# Editing a minibinder against a Bacillota head-tail adaptor protein

Target, the head-tail adaptor protein: MLEVAHLFKPSTLIFNTIIHIQNRKQTIVNGAPDIDYVDADPALDYCNWKGRGGTESIQAGSLIVYDTAELTMWYRPDISERDRVLLNDDPSKVYEIINIENVEMRNQYMILKVQRVVNA

Starting binder: NSEEEEKQRRRKAMAEMLEEFYEIVEEELKKTDSEKERKELEESRKILEILYRAVMKKIKEAEAQQ

The two are predicted to dock like this:
């Protein structure tokens, strides 16, 4: 029997948030390293998005506010830490993936911890 | 397997998964008598449709380029 995406999940979470996934690529441009982001393939996916609120840090006398979130989604092997996601496919809402967990190492669900700087 | 063949395999796997979940959501919509559950299922169906169209577009584009 097939599982129902929104009705049956490991933690009864609802997967109703669209994300756009971009892989981080380091390339050589004119003999120098360059960092670029290219669409993952498939680029769009869906997840449960649980916001964790602002996290604050003081660096060099300046207050830095991070917006962090925890995503739960179906496993896919082509996402790595340092890749990024766009919330609701919105280019103004870019988050870096800082941690990935393959739940119970079963290749079924994955949990991503993501963050962005809000007041840079 | 080339890198492009692997991408096409991933796209087709996602398309199949989305088809299966879409059918499940359609069946659950026929059974539900809860307004809250109906709204959640309708939202899920919209998301599945969006993802399916995007991935099928990529599959067809790759096939046309060979």
């Amino acid at each position: 029997m097939l599982e129902v995406a929104h009705l049956f999940k490991p933690s009864t979470l609802i997967f109703n948030t669209i994300i756009h996934i971009q892989n981080r690529k380091q390339t050589i441009v004119n003999g120098a390293p360059d960092i670029d982001y290219v669409d993952a393939d498939p680029a769009l996916d869906y997840c449960n998005w649980k916001g964790r609120g602002g996290t604050e840090s003081i660096q060099a006398g300046s207050l830095i506010v991070y917006d962090t979130a925890e995503l739960t989604m179906w496993y896919r092997p082509d996402i790595s830490e340092r890749d990024r996601v766009l919330l609701n496919d919105d280019p103004s809402k870019v988050y870096e993936i800082i941690n990935i967990e393959n739940v119970e190492m079963r290749n079924q669900y994955m949990i991503l911890k993501v963050q962005r700087v809000v007041n840079a | 397997n080339s890198e492009e063949e692997e991408k096409q395999r991933r796209r087709k796997a996602m398309a199949e998964m989305l088809e299966e979940f879409y059918e499940i959501v359609e069946e659950e919509l026929k059974k539900t008598d809860s307004e809250k559950e109906r709204k959640e299922l309708e939202e899920s169906r919209k998301i599945l449709e969006i993802l399916y169209r995007a991935v099928m577009k990529k599959i067809k584009e790759a096939e046309a380029q060979q």

All structures and outcomes here are computed predictions, not measurements.

## Step 1

Problem: Binder Ile50, on helix 2, packs against target Ile18. I50R: keep or toss, binding-wise?

Solution: Toss; predicted binding worsens sharply, and no reliable pose emerges. A long, charged arginine probably makes a poor partner for the nonpolar isoleucine.

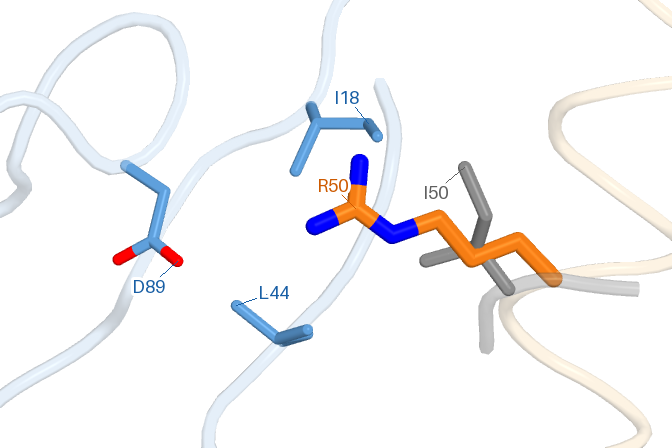
I50R near target Ile18, Leu44 and Asp89, with the old side chain gray, the new one orange and target residues blue. Dashes in these pictures mark polar contacts in a single prediction; only those that persist from model to model count as bonds in the text.

## Step 2

Problem: Binder Phe21, on helix 1, rests on target Trp74, while binder Leu51, on helix 2, covers target Leu44, Asp45 and Tyr46. If the binder carried F21H/L51Y, would its binding get stronger?

Solution: No, it is predicted to weaken greatly, with no dependable pose. Both edits put polar groups into packing contacts, and either could be responsible.

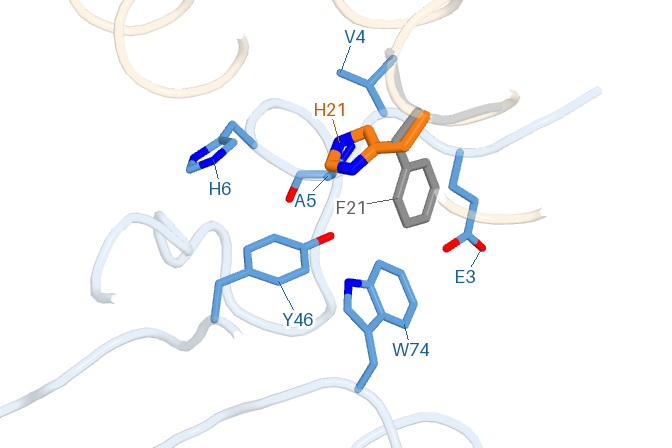
F21H, overlaid on the parent's pose, near target Val4, Tyr46 and Trp74.

## Step 3

Problem: Binder Met14, on helix 1, touches target Pro42. Can you tell how binding shifts, if at all, with M14F?

Solution: Predicted binding shifts upward, and this variant becomes the parent. Phe14 retains target Pro42 and adds Asp45. Its broad ring plausibly covers more surface, outweighing a lost salt bridge between binder Arg10 and target Asp78.

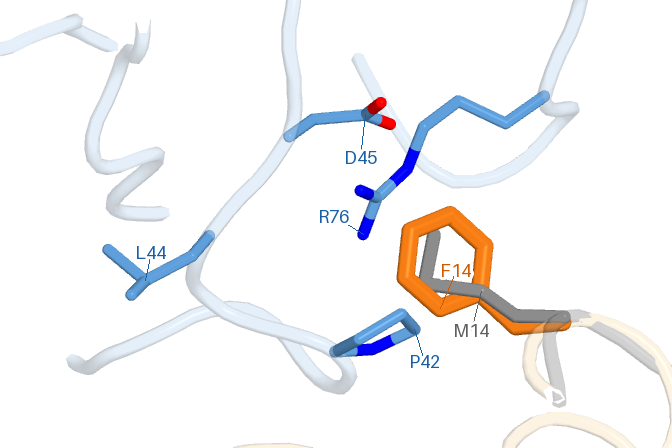
M14F beside target Pro42 and Asp45.

## Step 4

Problem: Binder Phe21 now touches target Leu7 and Trp74; binder Glu37, on helix 2, has no lasting contact. F21H/E37Y: keep or toss?

Solution: Keep both; predicted binding improves. His21 stays on target Trp74, Tyr37 reaches target Ile14, and binder Ser44 gains a hydrogen bond to the backbone of target Phe15. The added packing may help, though neither edit is isolated. Since histidine is tolerated here, suspicion for step 2 falls on L51Y.

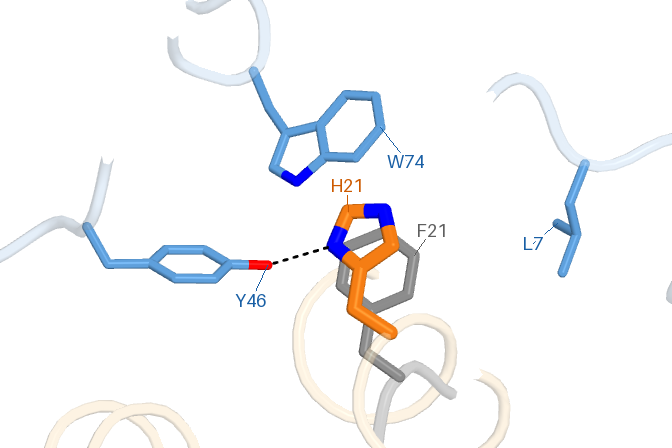
F21H near target Leu7, Tyr46 and Trp74.

## Step 5

Problem: On helix 2, binder Glu40 lies against target Ile14, and binder Leu51 against target Leu44, Asp45 and Tyr46. Would E40I/L51Q strengthen binding?

Solution: No, modelled binding weakens drastically, and the pose is uncertain. Glutamine's polar amide may suit leucine's packing site badly, but E40I could also contribute.

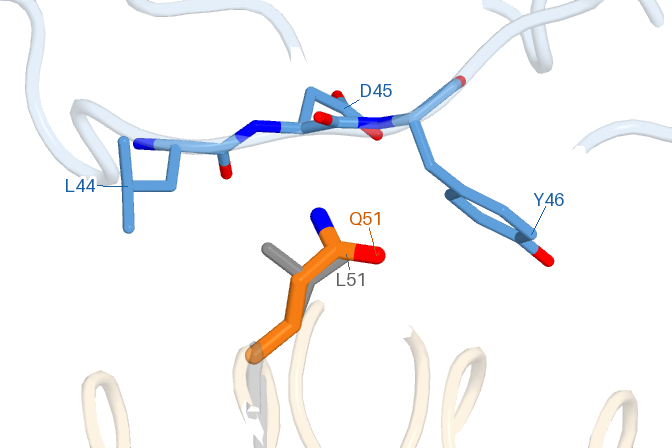
L51Q, overlaid on the parent's pose, by target Leu44, Asp45 and Tyr46.

## Step 6

Problem: On helix 2, binder Ser44 hydrogen-bonds to the backbone of target Phe15, and binder Ile47 contacts target Asn16, Ile18 and Tyr46. How does binding shift with S44T/I47V?

Solution: It shifts upward in the prediction, so both edits carry forward. Thr44 preserves the hydrogen bond and also packs against target Phe15, while Val47 retains all three partners. The pose moves, bringing binder Ile24 against target Val4 and Phe8. Threonine's extra methyl and valine's smaller size may together allow a closer fit.

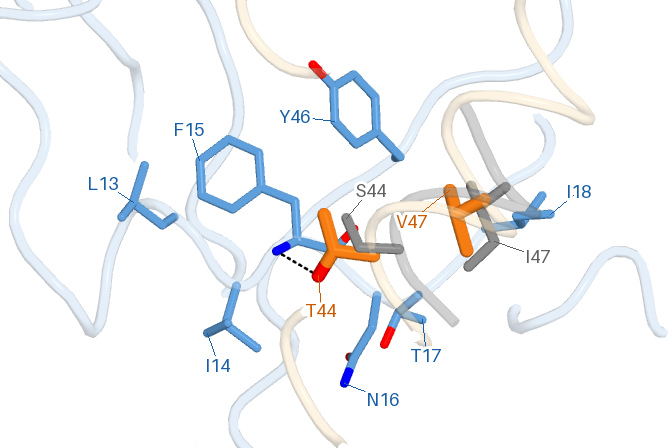
S44T/I47V near target Phe15, Asn16, Ile18 and Tyr46.

## Step 7

Problem: Binder Glu43, on helix 2, hydrogen-bonds to target Asn16. E43I: keep or toss?

Solution: Either; predicted binding is about the same, and the parent stays. Ile43 packs against the asparagine instead, and binder Leu51 gains target Ile18. Packing seems to make up for the hydrogen bond.

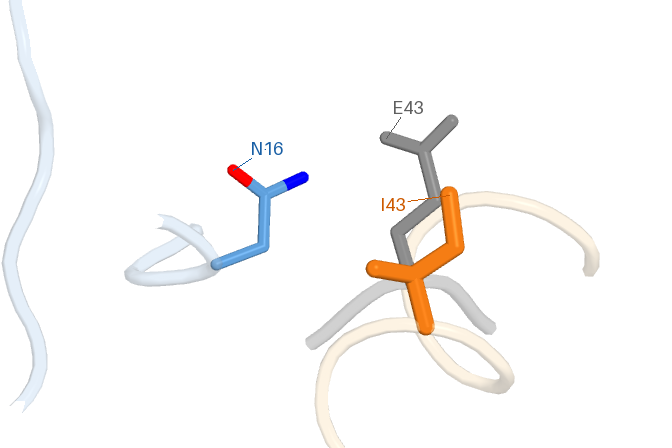
E43I beside target Asn16.

## Step 8

Problem: Binder Met17, on helix 1, touches target Tyr46 and Trp74; binder Val47 meets target Asn16, Ile18 and Tyr46. If the binder carried M17W/V47L, would it bind more strongly?

Solution: No, it is expected to bind far more weakly. Both positions keep their partners and Leu47 adds target Thr17, but binder His21 loses a hydrogen bond to target Tyr46. The two larger side chains may crowd that tyrosine.

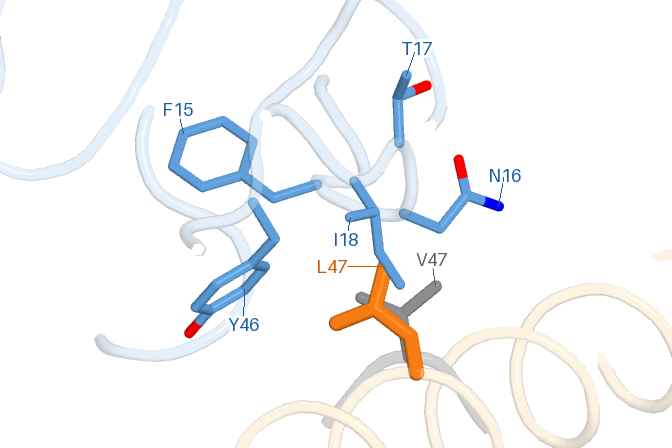
V47L near target Asn16, Thr17, Ile18 and Tyr46.

## Step 9

Problem: Binder Ala13, on helix 1, grazes target Met1, and binder Leu48, on helix 2, leans on target Tyr46. What happens to binding with A13L/L48F?

Solution: Computed binding drops steeply. Leu13 finds no consistent partner, and Phe48 still meets the tyrosine. The contacts do not explain the loss.

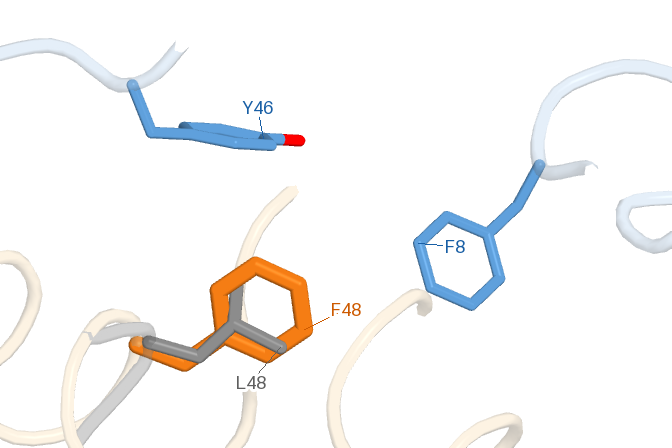
L48F near target Phe8 and Tyr46.

## Step 10

Problem: Binder Glu40 rests against target Ile14. E40D: keep or toss?

Solution: Either; predicted binding is essentially unaffected, so the parent stands. Asp40 retains that contact, and its backbone hydrogen-bonds to target Asn16. The acidic side chain's length apparently matters little.

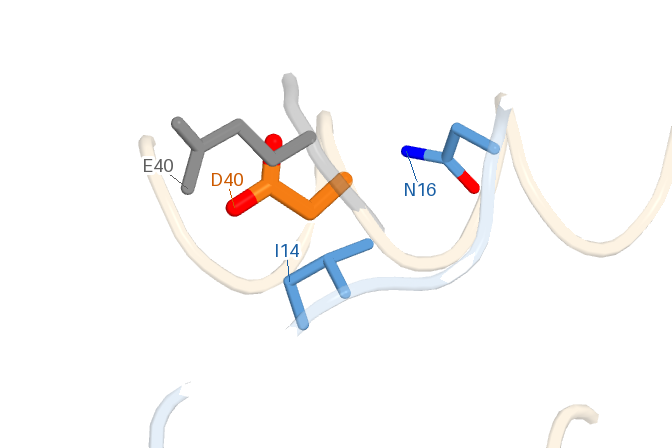
E40D beside target Ile14 and Asn16.

## Step 11

Problem: Binder His21 now nestles among target Phe8, Leu13, Phe15, Tyr46 and Trp74, hydrogen-bonding to Tyr46 and the Leu13 backbone. Binder Glu40 touches target Ile14. Would H21L/E40V make binding stronger?

Solution: No, predicted binding is far weaker, with no trustworthy pose. Leucine cannot supply histidine's side-chain hydrogen bonds, a plausible cause, although E40V is not cleared.

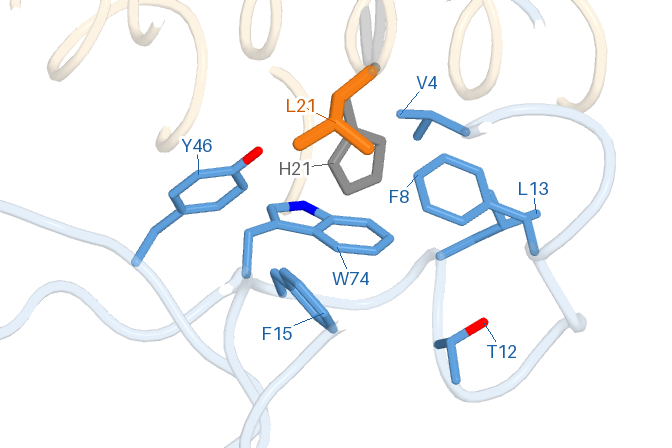
H21L, overlaid on the parent's pose, among target Leu13, Phe15, Tyr46 and Trp74.

## Step 12

Problem: Binder Met17 contacts target Tyr46 and Trp74. Does binding shift with M17Q?

Solution: It shifts upward in the model, making this the new parent. Gln17 keeps only target Trp74, binder Phe14 picks up target Tyr46, and binder Ile24 leaves target Val4 and Phe8. A slender, polar side chain may let its neighbors settle better, but the contacts give no clear reason.

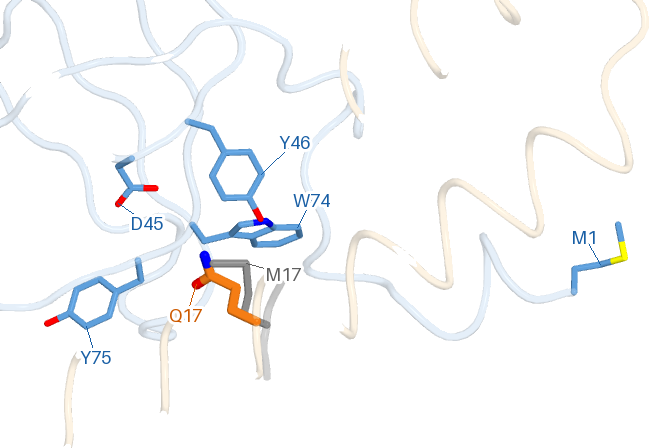
M17Q near target Tyr46 and Trp74.

## Step 13

Problem: Binder Leu51 sits against target Ile18, Leu44, Asp45 and Tyr46. L51Q alone: keep or toss?

Solution: Toss; predicted binding worsens severely, and no convincing pose remains. This largely hydrophobic patch probably cannot satisfy an amide's need for hydrogen bonds. L51Q could therefore account for step 5 by itself.

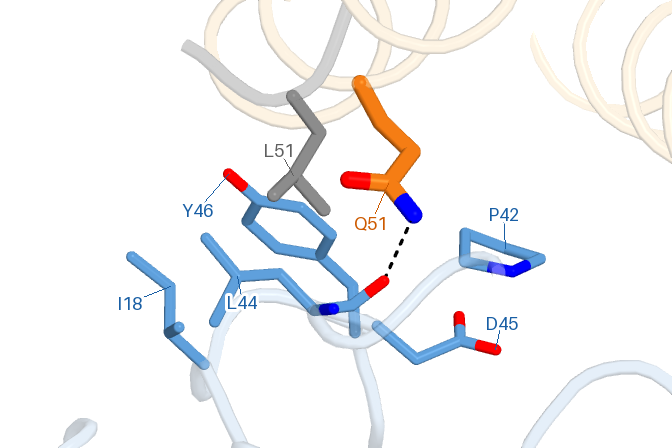
L51Q near target Ile18, Leu44, Asp45 and Tyr46.

## Step 14

Problem: Binder Arg11, on helix 1, forms a salt bridge with target Asp41. If the binder carried R11D, would binding get stronger?

Solution: No, it is predicted to weaken. The binder adopts a different pose, with Asp11 close to the likewise negative target Asp89. Reversing the charge probably trades attraction for repulsion.

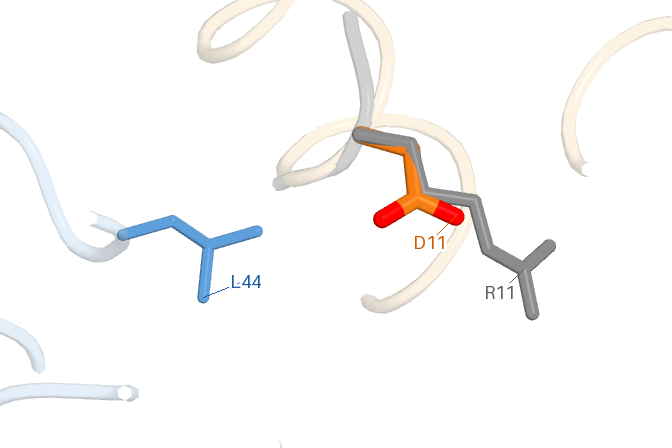
R11D, with the old binder overlaid on the new pose, near target Leu44.

## Step 15

Problem: Binder Leu18, on helix 1, packs against target Tyr46, as does binder Leu51, which also meets target Ile18, Leu44 and Asp45. Which way does binding move, if at all, with L18E/L51M?

Solution: Predicted binding moves downward. Glu18 hydrogen-bonds to the tyrosine, Met51 keeps all four partners, and binder Glu28 gains a salt bridge with target Lys9. However, binder Lys7 and Arg10 lose target Asp41, and binder Phe14 loses target Tyr46. Those losses along helix 1 may outweigh the gains.

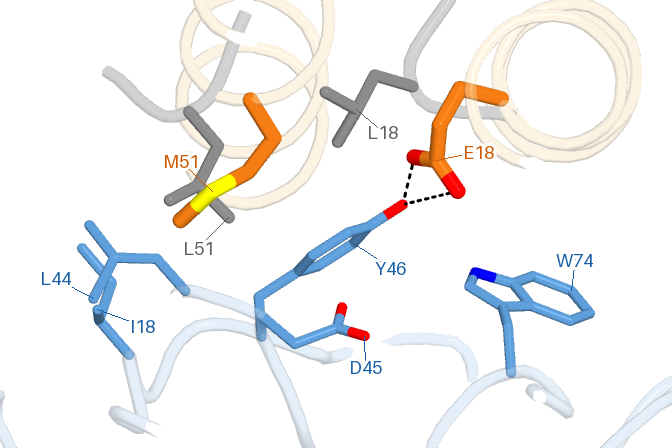
L18E/L51M near target Ile18, Leu44, Asp45 and Tyr46.

## Step 16

Problem: Binder Arg10, on helix 1, bonds to target Asp78 and the Asp41 backbone. Binder His21 touches target Phe15 and hydrogen-bonds to target Leu13, Tyr46 and Trp74. R10K/H21W: keep or toss?

Solution: Toss; computed binding worsens greatly, leaving the pose unresolved. Tryptophan may be too large for histidine's niche, and lysine may bridge two partners less well than arginine.

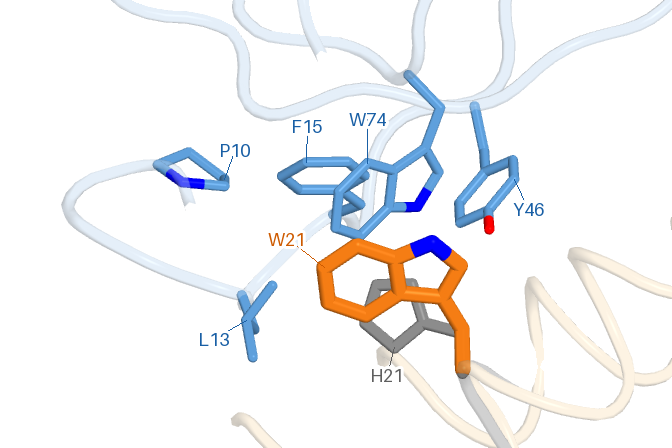
H21W, overlaid on the parent's pose, among target Leu13, Phe15, Tyr46 and Trp74.

## Step 17

Problem: On helix 2, binder Leu41 touches target Ile14, and binder Leu51 covers target Ile18, Leu44, Asp45 and Tyr46. Would L41A/L51H strengthen binding?

Solution: No, predicted binding weakens heavily. In a different pose, Ala41 meets target Phe8 and His51 retains only target Ile18. Giving up two hydrophobic contacts likely unseats the helix, though their shares cannot be separated.

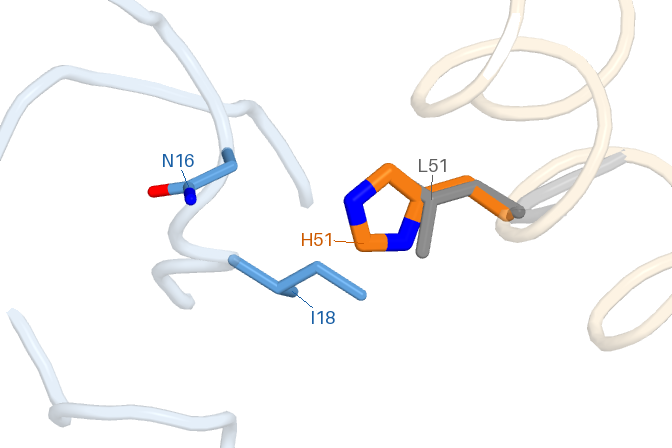
L51H, with the old binder overlaid on the new pose, near target Asn16 and Ile18.

## What this target wants

The best design comes from step 12 and carries M14F/M17Q/F21H/E37Y/S44T/I47V. It is predicted to bind far better than the start, with a confidently modelled interface.

Final binder: NSEEEEKQRRRKAFAEQLEEHYEIVEEELKKTDSEKYRKELEETRKVLEILYRAVMKKIKEAEAQQ

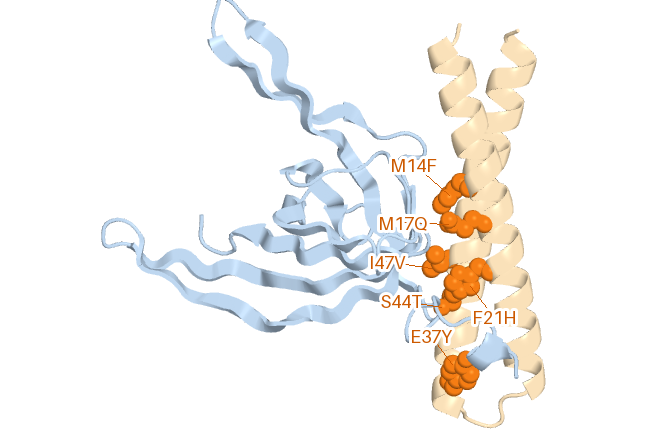
The final complex, with the target pale blue, the binder pale orange and side chains that differ from the start as orange spheres.

The predictions favor hydrophobic packing around target Ile18 and Tyr46, supplied by binder Leu18, Val47, Leu48 and Leu51. Every variant replacing Leu51 loses ground, though only glutamine is tested alone. Binder His21 offers a compact, hydrogen-bonding ring among the target's aromatics, and binder Thr44 both bonds to and packs against target Phe15.

On helix 1, they favor aromatic Phe14 over target Pro42, Gln17 beside target Trp74, and positive Arg10 and Arg11 facing target Asp78 and Asp41. On helix 2, Tyr37 and Leu41 cover target Ile14, while position 40 accepts either acid and position 43 accepts glutamate or isoleucine.

The predictions argue against arginine at binder position 50, polar residues at 51 and a negative charge at 11. Less certainly, since the evidence comes from paired edits, they also discourage replacing His21 or adding bulk at 17, 47 and 48.